# Side-chain replacements in a nanobody against an archaeal arsenate reductase

The target was arsenate reductase (glutaredoxin) from Archaea.

Target sequence: MTTLYHNPRCSKSRSALAMCQASDQDVNVRLYLNEPLTIEELNGILSRLKGPVSKIVRTKDTKFKLVDSTMLNLEEADSIAEFLSLHGHLMERPLLDDGTTAIIGRPVEHLDQLL

Starting nanobody, numbered sequentially along the chain: EVQLVESGGGLVQAGGSLRLSCAASGSIFDVDVMGWYRQAPGKQRVVVASIFSSGFIKYSNSVKGRFTISRDNAKNTVYLQMNSLKPEDTAVYYCWLLLESGAEYWGQGTQVTVSS

The predicted pose of the binder on its target:
Amino acid sequence: MTTLYHNPRCSKSRSALAMCQASDQDVNVRLYLNEPLTIEELNGILSRLKGPVSKIVRTKDTKFKLVDSTMLNLEEADSIAEFLSLHGHLMERPLLDDGTTAIIGRPVEHLDQLL
Amino acid sequence: EVQLVESGGGLVQAGGSLRLSCAASGSIFDVDVMGWYRQAPGKQRVVVASIFSSGFIKYSNSVKGRFTISRDNAKNTVYLQMNSLKPEDTAVYYCWLLLESGAEYWGQGTQVTVSS
Repeated sequence: MTTLYHNPRCSKSRSALAMCQASDQDVNVRLYLNEPLTIEELNGILSRLKGPVSKIVRTKDTKFKLVDSTMLNLEEADSIAEFLSLHGHLMERPLLDDGTTAIIGRPVEHLDQLL
Repeated sequence: EVQLVESGGGLVQAGGSLRLSCAASGSIFDVDVMGWYRQAPGKQRVVVASIFSSGFIKYSNSVKGRFTISRDNAKNTVYLQMNSLKPEDTAVYYCWLLLESGAEYWGQGTQVTVSS
């Protein structure tokens, strides 16, 4: 099952949605800020993520400095999953996951690999 | 505010060609994507083609190879060249623009009718 982790307030996430809608695939849209991801779901995504797992955390977001990151280890998927289960707004978006591979859509055209 | 004005629609026989134009005017800053949607009678509006600020282009499979999207950045205008038209291409075609800010704009639509 292909899932787009979507933030409708983010223009890049809306661009990703348009790309998914042009595809013939059924894409499930998860509003992860309304329905938070569990540690188990995040570990699954991280195990499938293409590229370094550290890229899934928005460390340059101004809100990153407002949360406690003292226990965050950007080299450890388990640490990242715990952090993002508490601070889902700091997960990078758009994120597309076909159940085998997860890709961050920055730039958004990289998502076409799964469509 | 941004205004989108479509032109170029009409009636054409199957196998024919049409070229749609969409001129964007107003307070246009940092365009993320421009494109075309269409809505056939009794159906939902669906994406036809998109052109991203990077130059990346995505077509729906139903039009790939027959339609070509392009843009003139100096005029903030996007075009849709429609070749080898089929009756199933009959729809109202809408121009669409998404800014980096997240602002989204739609044109009023132009009718394309393809007779057999």

All structures and effects described here were computed from predicted interfaces, and none was measured.

## The CDR2 and CDR3 loops

In trial 1, K58Y/L98Q/A103V made the starting nanobody a poorer predicted binder. Neither sequence could be placed reliably on the target, so no contacts explained the difference. The starting design remained the parent, the best design so far and the basis for the next trial.

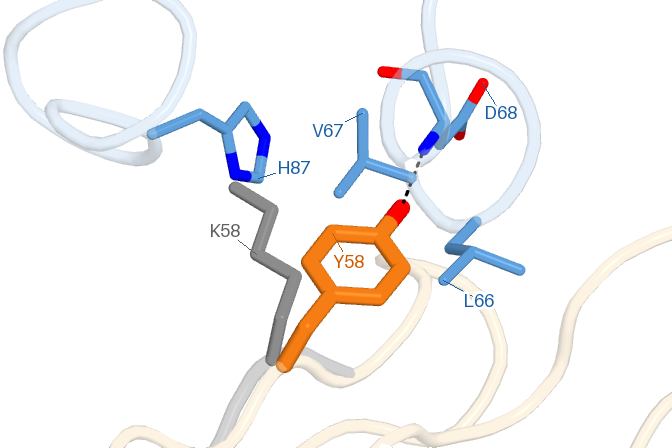
K58Y near target L66, V67, D68 and H87, with the old binder laid onto the new pose; in all close-ups the old side chain is gray, the new one orange and target residues blue. These views use one predicted model apiece and draw its polar contacts as dashes; the text goes by what most predictions agree on, which may be fewer bonds.

Trial 2 introduced S54K in CDR2, and predicted binding was weaker. A small hydroxyl side chain had become long and positively charged, but with the binding orientation still uncertain, the cause could not be traced.

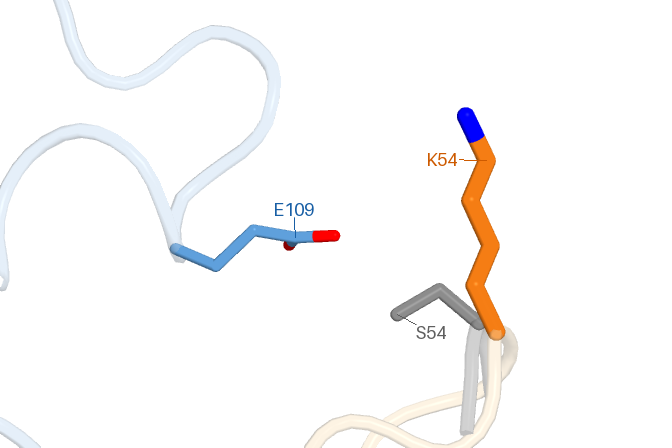
S54K with target E109.

A103F, in trial 3, was predicted to be neutral. The new phenyl ring in CDR3 only grazed target R14, apparently too little to matter, and the parent was retained.

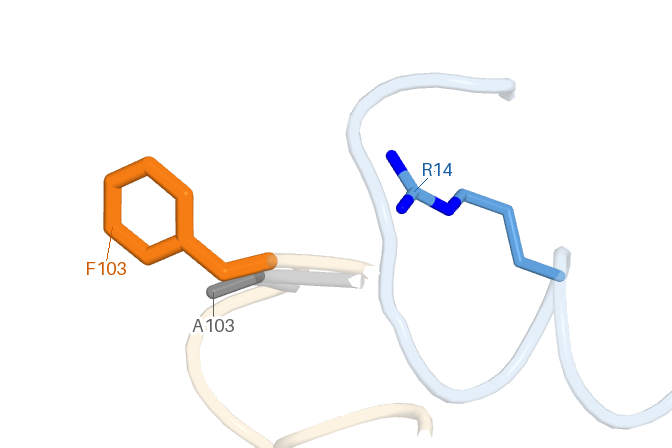
A103F with target R14.

The trial 4 variant, L98A/E100R/G102F, ranked lower. It shortened one CDR3 side chain, reversed a charge and replaced a flexible glycine with an aromatic residue. Its position on the target was as unsettled as the parent's, which left the loss unexplained.

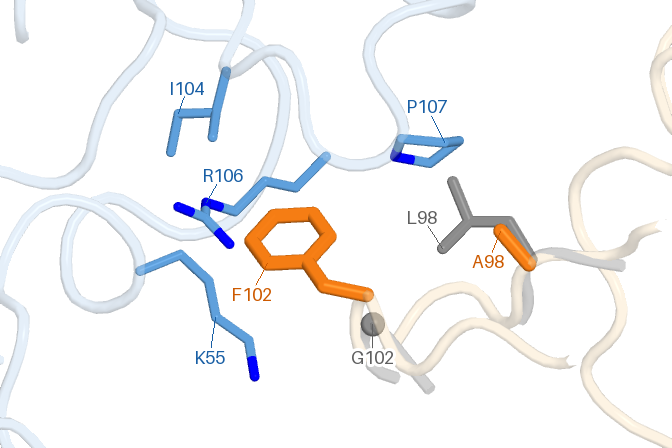
G102F and L98A, with the old binder laid onto the new pose and target K55, I104, R106 and P107 drawn.

## Loop positions and the target's S11–M19 region

With F52Y in trial 5, the modelled interaction became much stronger. Whereas the F52 design had no dependable placement, Y52 in CDR2 packed against target S15, M19 and V108 and hydrogen-bonded to the backbone of target S15. Tyrosine differs from phenylalanine only by a hydroxyl, so that group probably fixed the ring in one orientation against these helical residues. This variant became the parent.

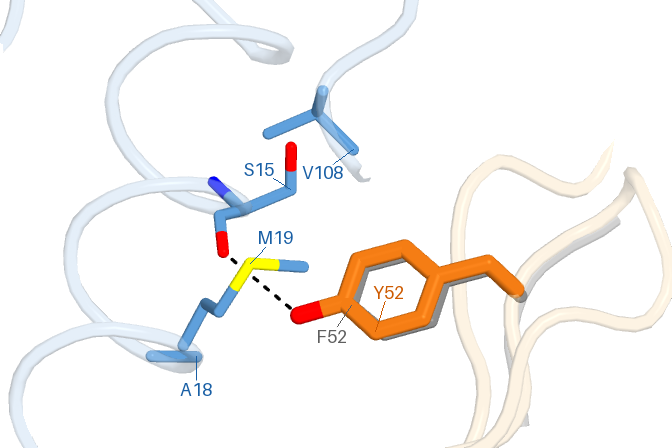
F52Y with target S15, A18, M19 and V108.

Trial 6 combined D32L/Y52T/L98F and gave a far poorer predicted binder, with no well-defined pose. In the parent, binder D32 in CDR1 formed a salt bridge with target K12, and binder L98 lay against target S11, R14 and S15. Leucine could not supply the charge at 32, threonine lacked the ring and reach of Y52, and phenylalanine added bulk at 98. Any of these could have contributed.

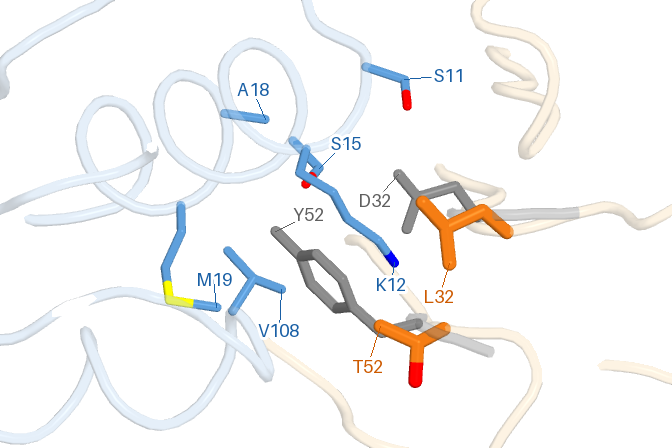
Y52T and D32L, with the variant laid onto the earlier design's pose and target S11, K12, S15, A18, M19 and V108 drawn.

Predicted binding was also much weaker with L98V alone, in trial 7. The shorter valine still touched target S11 but no longer reached target R14 or S15. This parent appeared to depend on the leucine to cover that stretch of helix.

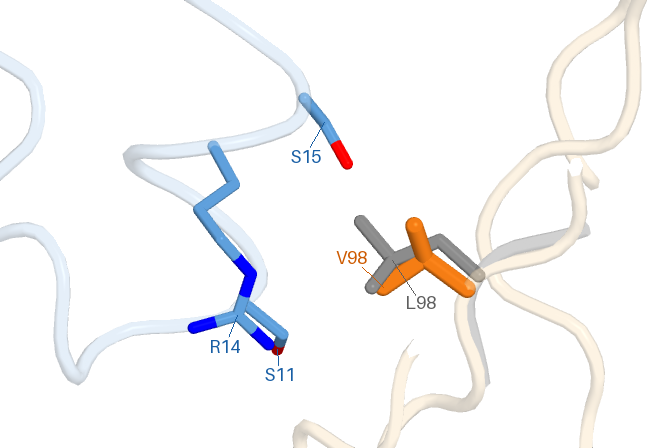
L98V with target S11, R14 and S15.

In trial 8, G102P left the modelled interaction essentially unchanged. Proline kept the backbone hydrogen bond that glycine had made to target R14 and added packing on target S11, while binder D32 gained a hydrogen bond to that serine. CDR3 thus tolerated a more rigid residue, although the added contacts brought no clear benefit. The replacement was not carried forward.

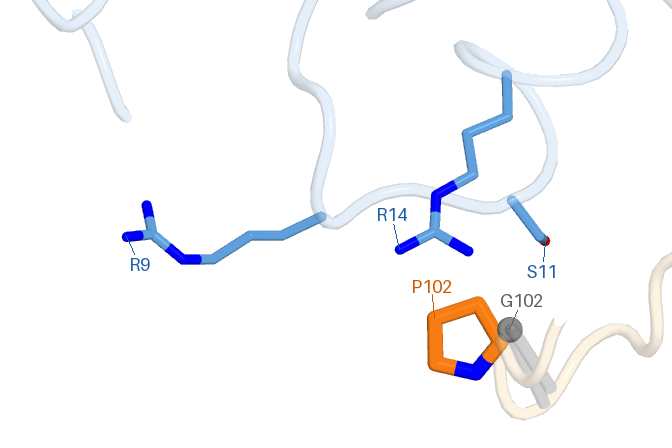
G102P with target R9, S11 and R14.

Y52H/K58Y/E100L, tested in trial 9, was predicted to be strongly deleterious, and the complex lost its defined arrangement. In the parent, binder K58 lay across target M19 and A22 and paired with target D112. Binder E100 made a salt bridge with target K12 and a backbone hydrogen bond to target S11. The variant removed both charges along with the hydroxyl of Y52, so the loss could not be assigned to one position.

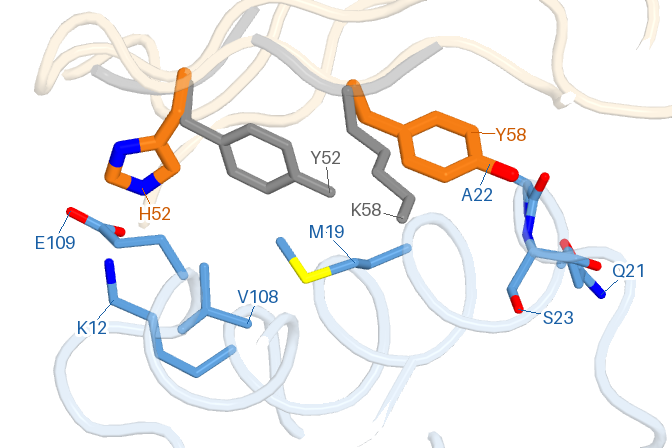
Y52H and K58Y, with the variant laid onto the earlier design's pose and target K12, M19, Q21, A22, S23, V108 and E109 drawn.

Trial 10 made the replacement W96K, which weakened predicted binding. The tryptophan at the base of CDR3 had rested on target A18, whereas lysine made no persistent contact. Binder Y52 and L98 also lost their packing on target S15. The broad indole ring probably both covered the small, nonpolar alanine and supported neighboring binder side chains.

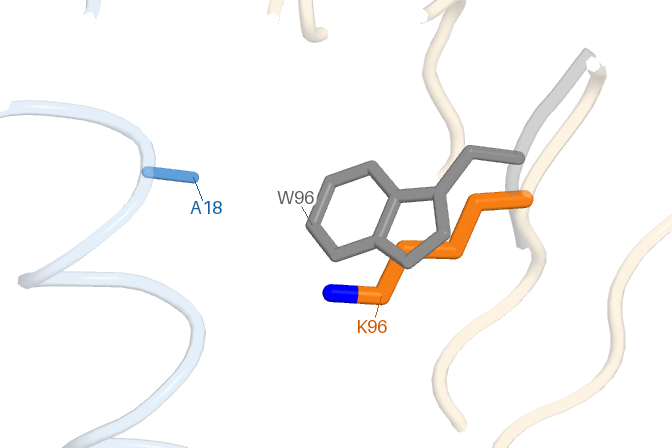
W96K with target A18.

## Positions near target K12 and D112

The modelled interaction was weaker for F56H/E100L/G102S in trial 11. Binder F56 had packed on target M19, E109 and D112, but the smaller, more polar histidine left the methionine and only brushed the acids. Binder L100 gave up the salt bridge to target K12, instead making a backbone hydrogen bond to it and touching target P107. Binder S102 traded the bond to target R14 for hydrogen bonds to target S11 and R106 and packing on target K12. These new contacts evidently did not offset the losses, though no replacement was isolated.

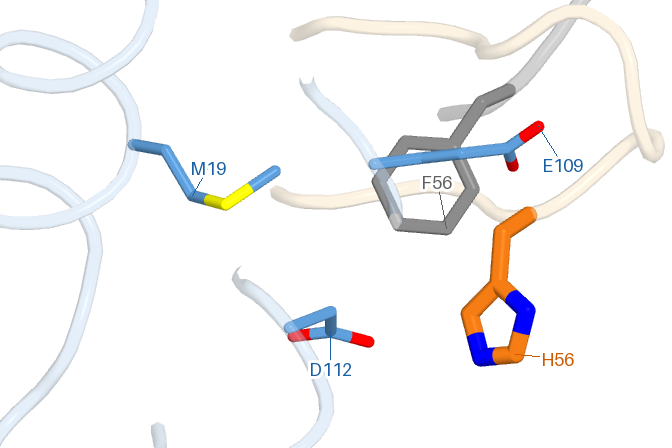
F56H with target M19, E109 and D112.

In trial 12, K58V ranked far lower. With valine, the nanobody could no longer be positioned with confidence. Lysine seemed suited to this site because its long aliphatic chain could lie on target M19 and A22 while its amine reached target D112. Valine offered neither the length nor the charge.

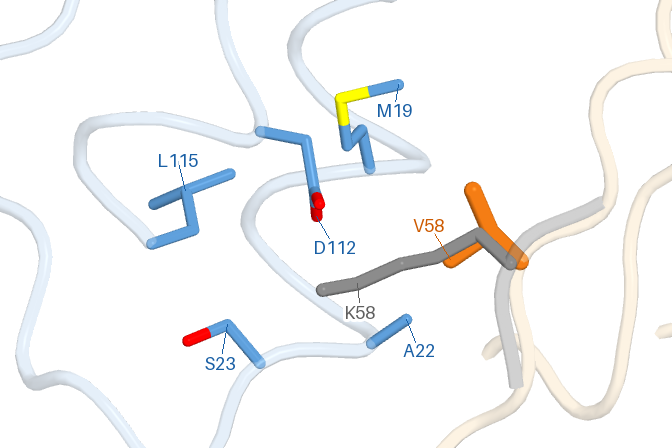
K58V with target M19, A22, S23, D112 and L115.

E100H produced a poorer predicted binder in trial 13. The backbone hydrogen bond to target S11 survived, but the salt bridge to target K12 disappeared, as did the one from binder D32. In this parent, the glutamate may have helped hold the target lysine where both acids could reach it.

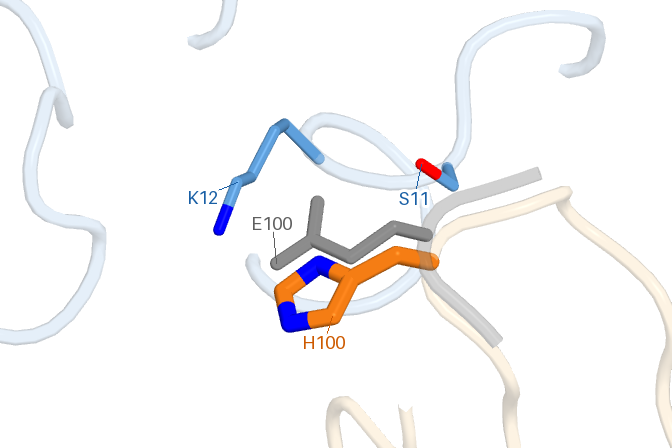
E100H with target S11 and K12.

## Positions near target R14 and M19

Trial 14 combined F56Y/G102P/E104D, and predicted binding was stronger. Binder Y56 kept the packing of phenylalanine and added a hydrogen bond to target D112. Binder D104 packed on target R14 and formed a salt bridge with it, where the longer glutamate had made only marginal contact. Binder P102 behaved as in trial 8, and binder D32 again bonded to target S11. Binder V33 also gained packing on target S15, and binder K58 on target D112.

Because G102P alone had been neutral, the new polar contacts at 56 and 104 were plausible sources of the gain, but their shares could not be separated. The variant became the parent.

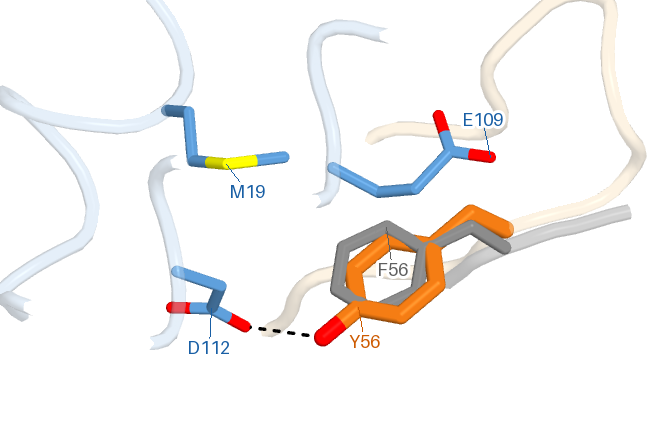
F56Y with target M19, E109 and D112.

Trial 15 repeated L98V on this parent, where it was predicted to be beneficial. Leucine had touched target S11 and R14, and valine kept only S11. Binder S101 gained a backbone hydrogen bond to target R14. Meanwhile, binder E100 lost its salt bridge with target K12, binder P102 its packing on target S11, and binder D104 its packing on target R14, though not its salt bridge.

These mixed changes did not fully explain the improvement. The contrast with trial 7 suggested that leucine's reach was no longer needed once binder V33 covered target S15 and binder D104 held target R14. The valine was carried forward.

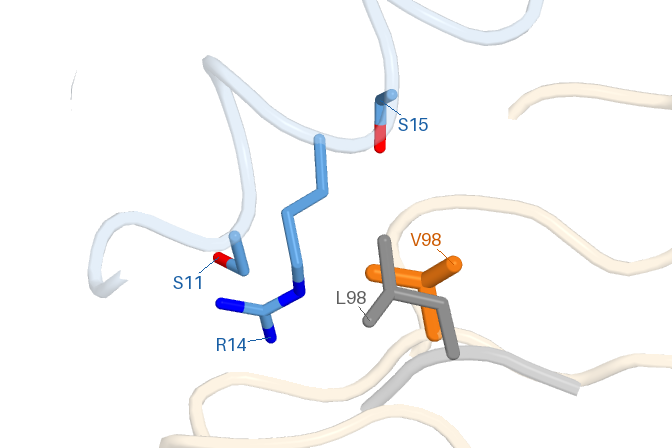
L98V with target S11, R14 and S15.

In trial 16, Y52H/V98T/P102T made the modelled interaction much weaker, and no reliable pose remained. Histidine could not be expected to reproduce the reach of Y52 toward the backbone of target S15. The threonines added polarity where binder V98 had packed on target S11 and loosened the loop where binder P102 had bonded to target R14. The result resembled those of the other variants that replaced Y52, although each had carried additional replacements.

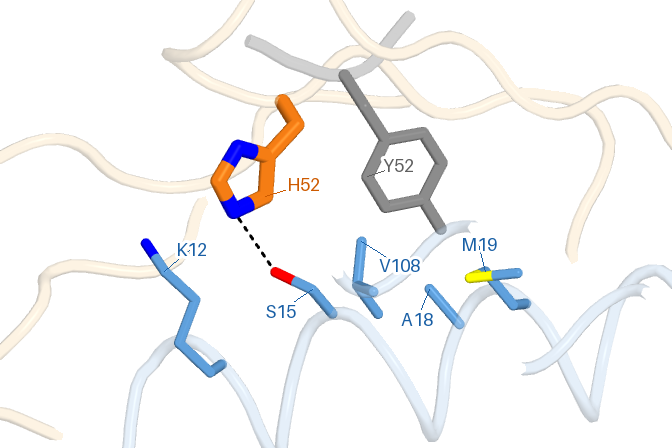
Y52H with target K12, S15, A18, M19 and V108.

## The interface as a whole

The best design was that of trial 15, carrying F52Y/F56Y/L98V/G102P/E104D. It was a far better predicted binder than the starting nanobody and had a confidently modelled interface.

Final sequence: EVQLVESGGGLVQAGGSLRLSCAASGSIFDVDVMGWYRQAPGKQRVVVASIYSSGYIKYSNSVKGRFTISRDNAKNTVYLQMNSLKPEDTAVYYCWLVLESPADYWGQGTQVTVSS

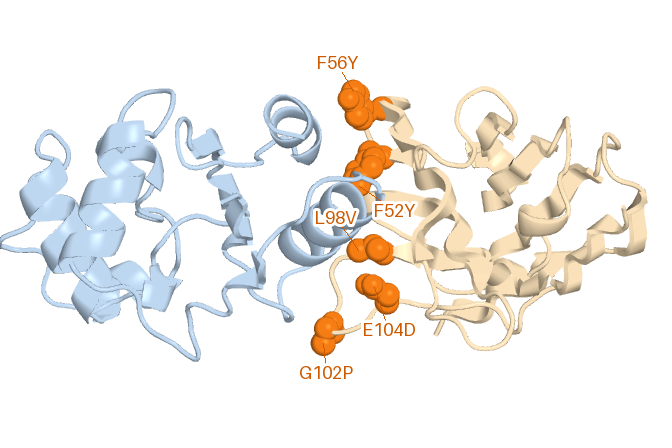
The final complex, with the target pale blue, the binder pale orange and side chains that differ from the start as orange spheres.

The predictions favored a binder that covered the helical surface around target S15, A18, M19 and V108 with aromatic rings and met the surrounding charges with opposite ones. The clearest preferences were for tyrosine at binder position 52, combining packing with a backbone hydrogen bond, a long positive side chain at 58 for target D112, and tryptophan at 96 over target A18. Tyrosine at 56, toward target D112, and aspartate at 104, toward target R14, were favored as part of a combination. Binder D32 paired with target K12, and an acid at 100 was preferred where tested, although its salt bridge was absent from the final model.

The predictions argued against removing the hydroxyl at binder position 52, a short uncharged residue at 58, or lysine in place of the ring at 96. Position 102 accepted glycine or proline, both bonding to target R14 through the backbone. Position 98 favored an aliphatic side chain sized to its surroundings, with valine preferred only after the replacements at 56, 102 and 104 were in place.